The target is a bacterial nucleotidyltransferase, or possibly one domain of it. The site spans several helices, strands and connecting loops, with a mix of aromatic, aliphatic, polar and charged side chains.

Target sequence: MTDTIRNKKQIIELLKQNDQKIKSFGVSKIGLFGSFVKNIQNKNSDIDLIVEFEEGEKSYSKFINLAFFLEELLGRKVDLLTDKSLSPHLGHYILNETEYVPL

Starting binder, a nanobody (VHH): EVQLAESGGGLVEPGGSLRLSCAASGRILFILIMGWGRQAPGKQRELVATIRYTGRTTYVDSVKGRFTISRDNAKNTVYLQMNSLKPEDTAVYYCNAEVFAEDGDEIDSWGQGTQVTVSS

Modelled complex:
């Protein structure tokens, strides 16, 4: 990896450029939330991503291997959530701020 | 099946401390998130604190600096250290876990709750 990811635009571009690989893990949707979407990130910020899987495609193996792939792609630690990982009150805020990438 | 067992609630004076524990058991392959919610009488359940599989923690603003979430991976146990307790912290505290179960399902589970009462 050359340069450290610094902003939302760079993340979205890399995800779009790798859409076929991301889909190969069984992903139907991927979105960005958290500090990068709110433009309050710093050099130590993790990248917060949420994914939805195609029906019947979700597994622990695909989830964790997707997380490893995304960390390698983006050059930063990735906190990966699923649509089911949301807490009652936190989930509403995540969905409202999430920017999804077209796959 | 995933079971969550909370403990550590009780009655405490303002400014006091309590430590809640929650042990997860059952057919668990991987824990994505553990955490705590609370519900005061007549109010909706609110998030208090979470800890993700990456170790990243999240707190509701009203408890920042006073509460600390931690976990013991060997015991599948999450703790909530509650310091500088206030009467407004009075609630039933519920443990929450999001897991991949051994059968492949992703499960969101809640415990039965433990009462925390801060006297006024």
């Amino acid at each position: 990896m050359t340069d450290t990811i610094r902003n939302k635009k760079q993340i979205i571009e890399l995800l779009k450029q790798n859409d076929q690989k991301i889909k190969s893990f069984g992903v139907s949707k991927i979105g960005l939330f958290g500090s990068f979407v709110k433009n309050i990130q710093n050099k130590n910020s993790d990248i917060d991503l949420i994914v939805e899987f195609e029906e019947g495609e979700k597994s622990y193996s695909k989830f964790i291997n997707l997380a490893f792939f995304l960390e390698e792609l983006l050059g930063r630690k990735v906190d990966l959530l699923t649509d089911k990982s949301l807490s009652p009150h936190l989930g509403h805020y995540i969905l409202n701020e999430t920017e999804y990438v077209p796959l | 099946e995933v079971q969550l067992a909370e403990s550590g609630g009780g009655l405490v004076e303002p400014g006091g401390s309590l430590r809640l524990s929650c042990a997860a058991s059952g057919r668990i392959l991987f824990i994505l998130i553990m955490g705590w919610g609370r519900q005061a009488p007549g109010k909706q359940r609110e998030l208090v604190a979470t800890i993700r599989y990456t170790g990243r923690t999240t707190y509701v603003d009203s408890v920042k600096g006073r509460f600390t979430i931690s976990r013991d991976n060997a015991k599948n146990t999450v703790y909530l250290q509650m310091n500088s307790l206030k009467p407004e912290d009075t609630a039933v505290y519920y443990c929450n876990a999001e897991v991949f179960a051994e059968d492949g399902d992703e499960i969101d589970s809640w415990g039965q709750g433990t009462q925390v009462t801060v006297s006024s």

Numbering runs sequentially along each chain, not by an antibody scheme. Every structure and every gain, loss or tie here is computed rather than measured. Each round modifies the baseline, meaning the best design so far.

## Round 1: I33L+Y53R+R56L

In the binder, I33 (CDR1) rests on target S85. In CDR2, Y53 touches target F63 and hydrogen-bonds to the L80 backbone, while R56 forms salt bridges with target D48 and D79. Predicted affinity for this variant falls sharply.

R53 turns to target E71 and the V78 backbone, while L33 and L56 only graze the target. The new salt bridge to E71 apparently cannot replace the lost aromatic contact and ion pairs, though no single substitution can be blamed.

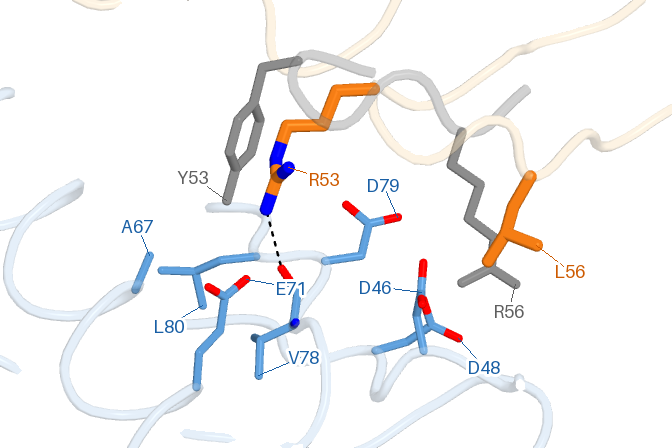
Y53R and R56L near target D48, E71, V78 and D79, with old side chains gray, new ones orange and target residues blue. Each close-up shows one of several predicted models, with close polar atoms joined by dashes; only those that persist from model to model count as bonds in the text.

## Round 2: F30D

F30 in CDR1 lies against target Y60. The F30D change greatly decreases the binder's predicted affinity.

The variant has no reliable placement on the target. A short carboxylate is costly to strip of water and is probably a poor partner for an aromatic surface.

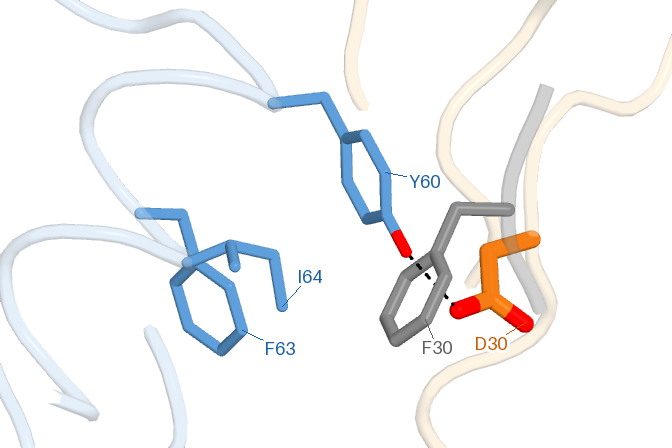
F30D beside target Y60, F63 and I64.

## Round 3: L32W+R56Y+F100R

Binder L32 touches target F63, R56 pairs with target D48 and D79, and F100 in CDR3 covers target K58, S59, Y60 and F63. This variant is expected to lose much of its affinity.

Its binding geometry is uncertain. Crowding at 32, lost salt bridges at 56 and a charge replacing the ring at 100 could each contribute.

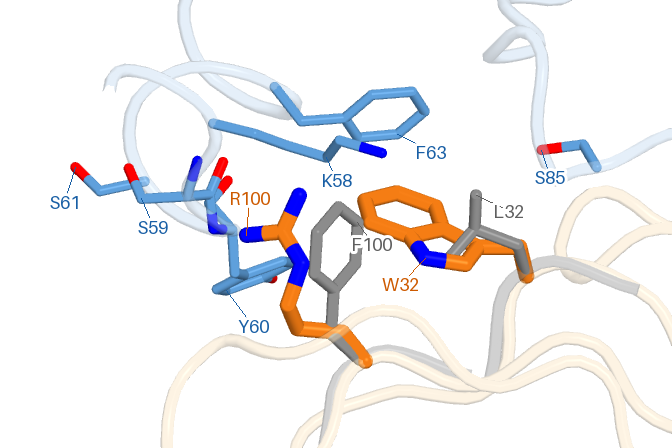
F100R and L32W, laid onto the earlier design's pose, near target K58, Y60, F63 and S85.

## Round 4: E98G

E98 in CDR3 sits against target K84 and S85. With E98G, the modelled complex is tighter, and this becomes the baseline.

Glycine hardly reaches target S85, but the binder shifts: F30 gains target F63, L32 gains target L81 and framework L47 gains target Y93. Removing glutamate may allow closer hydrophobic packing, outweighing the loss of F100's contact and E106's salt bridge with target K58.

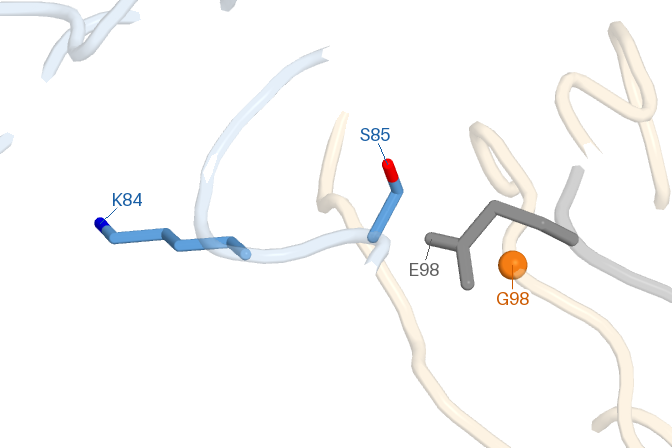
E98G next to target K84 and S85.

## Round 5: L32I+Y53H+R56Q

Binder L32 now contacts target F63, L81 and S85, Y53 meets target F63 and the L80 backbone, and R56 pairs with target D48. Predicted affinity drops a long way.

I32 loses target L81, and H53 and Q56 make only glancing contacts. The smaller ring and neutral amide plausibly loosen CDR2's hold on the acidic strands, but their effects are not separated.

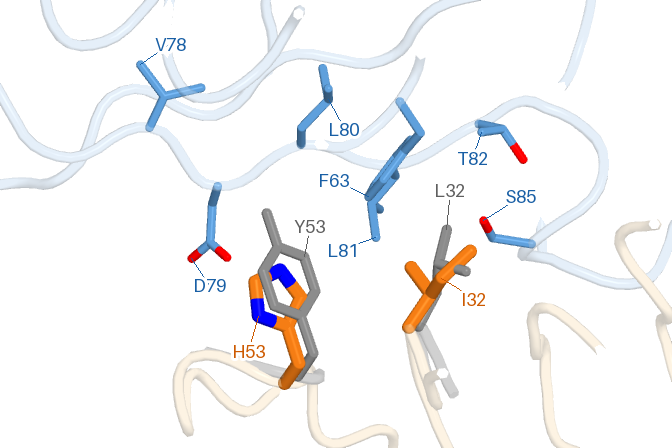
L32I and Y53H near target F63, L80, L81 and S85.

## Round 6: G104D

G104 in CDR3 only brushes target K58, S59 and Y60. The substitution decreases the binder's computed affinity.

D104 contacts target S59 and hydrogen-bonds to the Y60 backbone, but binder L32 loses target L81. Another charge in an already acidic loop may cost more than the hydrogen bond returns.

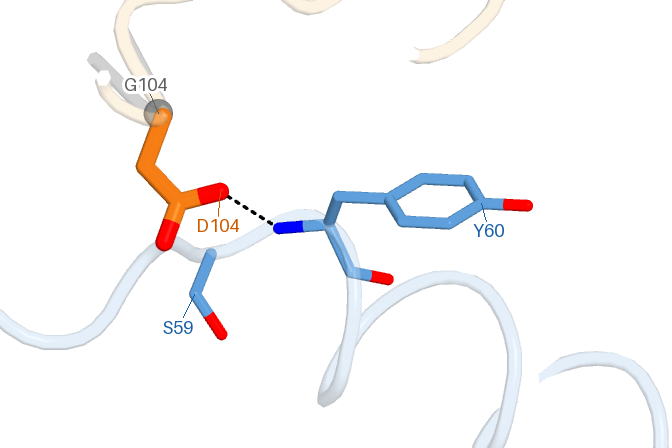
G104D beside target S59 and Y60.

## Round 7: L32I+T58I+G98N

Binder L32 touches target F63, L81 and S85, T58 rests on target Y93, and G98 skims target S85. The variant is predicted to keep about the same affinity and is not carried forward.

N98 hydrogen-bonds to target S85 and the K84 backbone, while I32 retains only target F63 and I58 has no stable partner. Gains and losses may cancel.

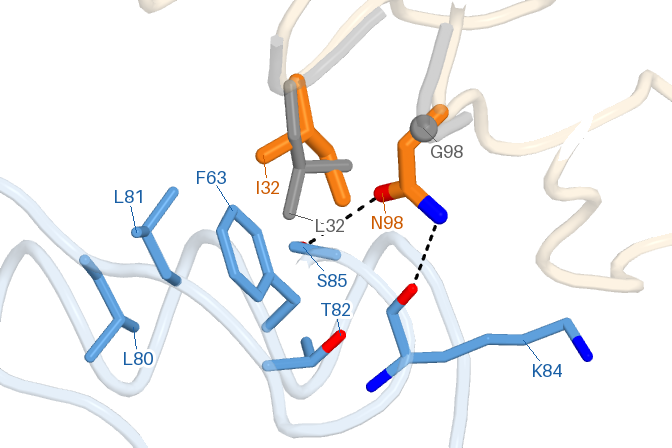
L32I and G98N near target F63, L81, K84 and S85.

## Round 8: L32Y+N96R+F100L

Binder L32 sits on target F63, L81 and S85, N96 on target L90, and F100 on target S59, Y60 and F63. With these substitutions, the predicted complex is far weaker.

No trustworthy pose emerges. Extra bulk at 32, a charge facing leucine and the missing ring at 100 are all possible causes.

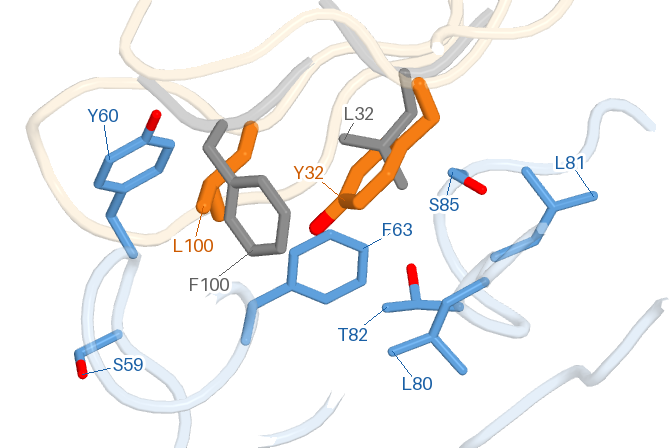
L32Y and F100L near target Y60, F63 and L81.

## Round 9: F100N

Here binder F100, which covers target S59, Y60 and F63, changes alone. Predicted affinity goes down steeply.

The new contacts cannot be read with confidence, but a small amide probably cannot replace a ring against two aromatic residues. That also fits the losses in variants carrying arginine or leucine here.

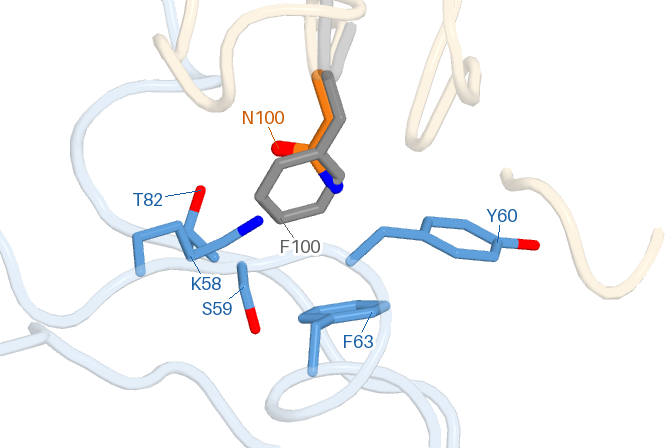
F100N facing target S59, Y60 and F63.

## Round 10: D103Q

The backbone of binder D103 hydrogen-bonds to target K58. The D103Q change lowers modelled affinity.

Q103 holds no lasting contact, and binder L32 loses target L81. Since the original bond uses the backbone, the acidic side chain may act indirectly, shaping the loop or drawing it toward the lysine.

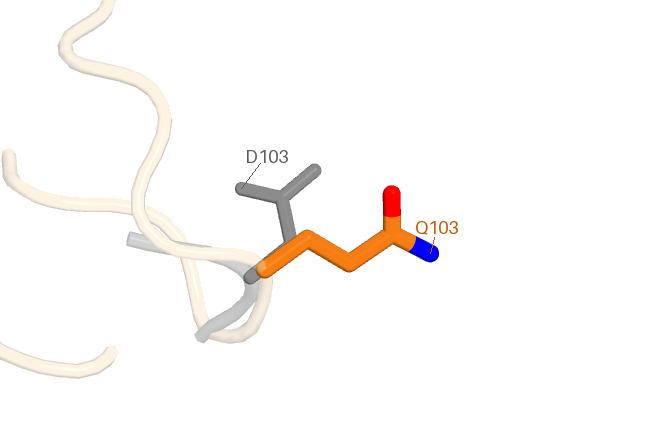
D103Q, with no target residue close enough to draw.

## Round 11: V99L

V99 in CDR3 makes only marginal contact with target S85. The V99L variant is expected to gain affinity and becomes the baseline.

L99 is just as peripheral, although binder T58 gains a hydrogen bond to target Y93. The local contacts do not explain the improvement.

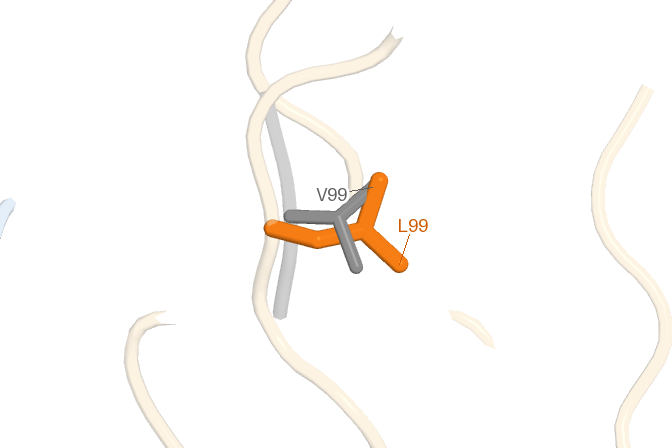
V99L, with no target residue within drawing distance.

## Round 12: L29R+T57I+G104D

Binder L29 leans on target Y60, T57 has no consistent partner, and G104 grazes target S59 and Y60. When all three change, the computed complex is much weaker.

R29 leaves target Y60, I57 stays unengaged, D104 scarcely reaches target K58, and binder E106 loses its packing against target T82. G104D is a suspect given round 6, but may not account for the whole drop.

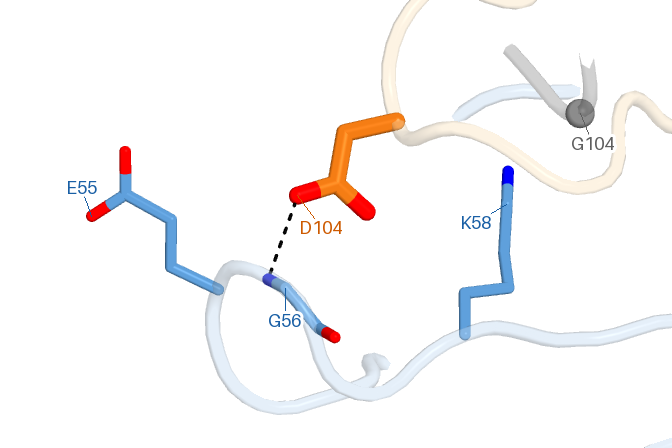
G104D near target E55, G56 and K58, with the old binder laid onto the new pose.

## Round 13: L29R

Now only binder L29, the neighbor of target Y60, is replaced. Predicted affinity stays about the same, so the baseline keeps leucine.

This time R29 lies against target Y60, and binder Y53 picks up target F63. Arginine's aliphatic stem can probably stand in for leucine, so L29R alone does not explain round 12.

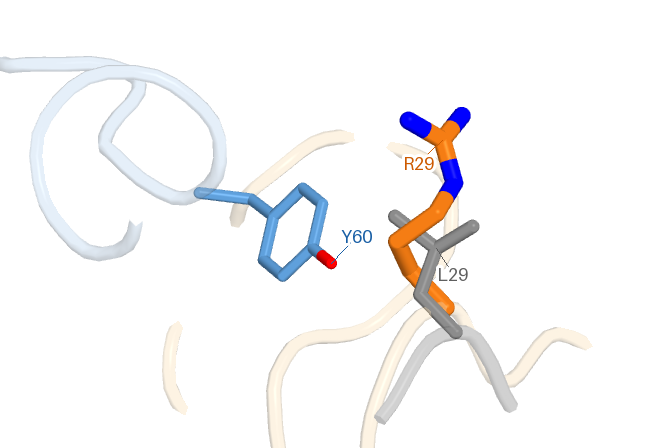
L29R beside target Y60.

## Round 14: D103E+G104L+D108N

In CDR3, the D103 backbone bonds to target K58, G104 skims target S59 and Y60, and D108 rests on target S87. Together the changes increase predicted affinity, and all three are carried forward.

N108 keeps target S87 and adds a hydrogen bond to the S85 backbone, while E103 and L104 make little or no contact. Binder E102 now bonds through its backbone to target K58, and D105 bonds to the target S59 backbone. Asparagine can donate a hydrogen bond where aspartate cannot, and the loop may also settle better, but the credit belongs to the set.

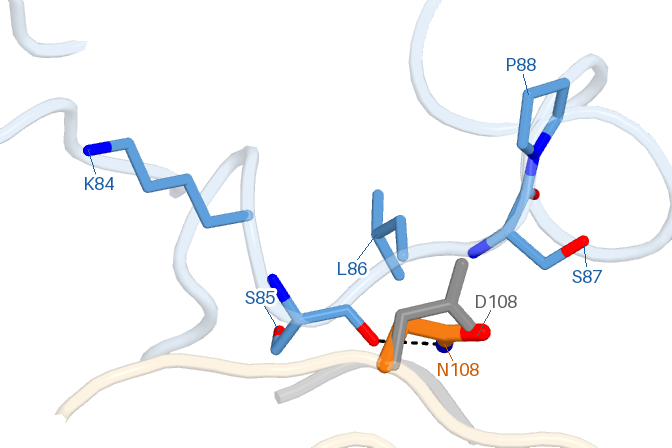
D108N near target S85, L86 and S87.

## Round 15: Y53W

In this baseline, binder Y53 hydrogen-bonds to the target L80 backbone. The Y53W variant is expected to roughly match the baseline's affinity, and tyrosine stays.

W53 preserves the bond and adds contact with target F63. A large aromatic hydrogen-bond donor seems sufficient, with no clear reward for extra bulk.

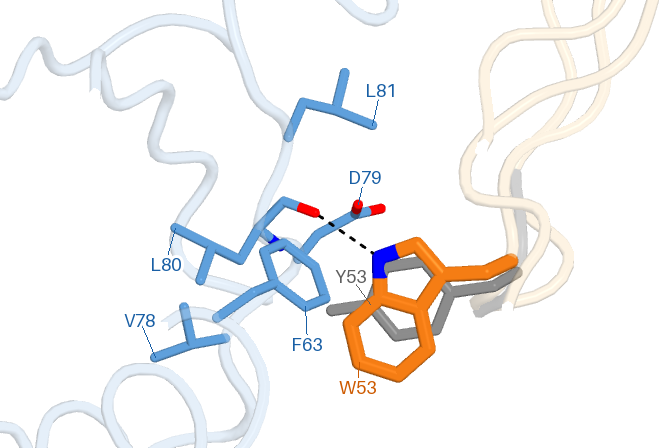
Y53W near target F63, D79 and L80.

## Round 16: F100Y

Binder F100 still covers target S59, Y60 and F63. With F100Y, the modelled complex is about as tight, and the baseline stands.

Y100 keeps those contacts and adds a hydrogen bond to target S59. The ring likely does the work, while the hydroxyl may just exchange water for serine.

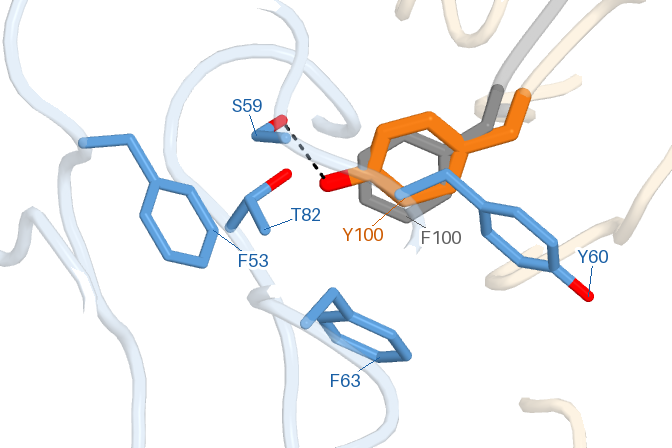
F100Y facing target S59, Y60 and F63.

## The final design and what the target favors

The best design comes from round 14 and carries E98G+V99L+D103E+G104L+D108N. Its predicted binding is far better than the starting design's, and its interface is modelled with confidence.

Final sequence: EVQLAESGGGLVEPGGSLRLSCAASGRILFILIMGWGRQAPGKQRELVATIRYTGRTTYVDSVKGRFTISRDNAKNTVYLQMNSLKPEDTAVYYCNAGLFAEELDEINSWGQGTQVTVSS

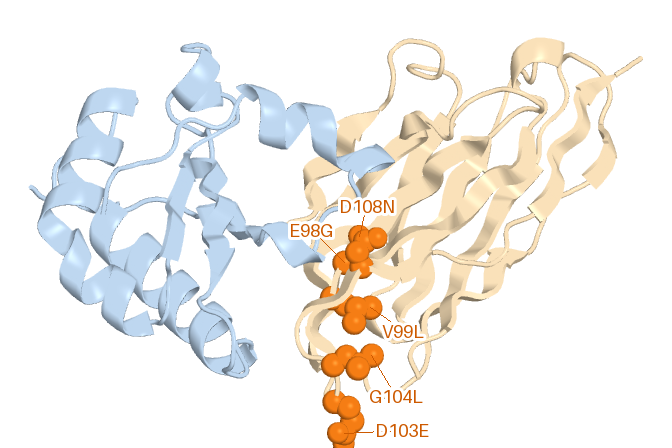
The final complex, with the target pale blue, the binder pale orange and side chains that differ from the start as orange spheres.

The predictions most clearly favor aromatic rings at binder positions 30 and 100, against target Y60 and F63, with either phenylalanine or tyrosine serving at 100. They also support leucine at 32, a large aromatic donor at 53 and arginine at 56 facing target D48, though mostly through combined substitutions. Binder R52 pairs with target D48 and D79, and framework residues cover target H89, L90 and Y93, but none of these binder positions is varied.

In CDR3, the predictions favor glycine over glutamate at 98, leucine at 99, and E103, L104 and N108 together. They argue against small polar residues at 30 or 100, aspartate at 104, glutamine at 103, and giving up CDR2's large ring and salt bridges together. An extra hydrogen bond does not reliably improve predicted binding, especially when packing is lost elsewhere.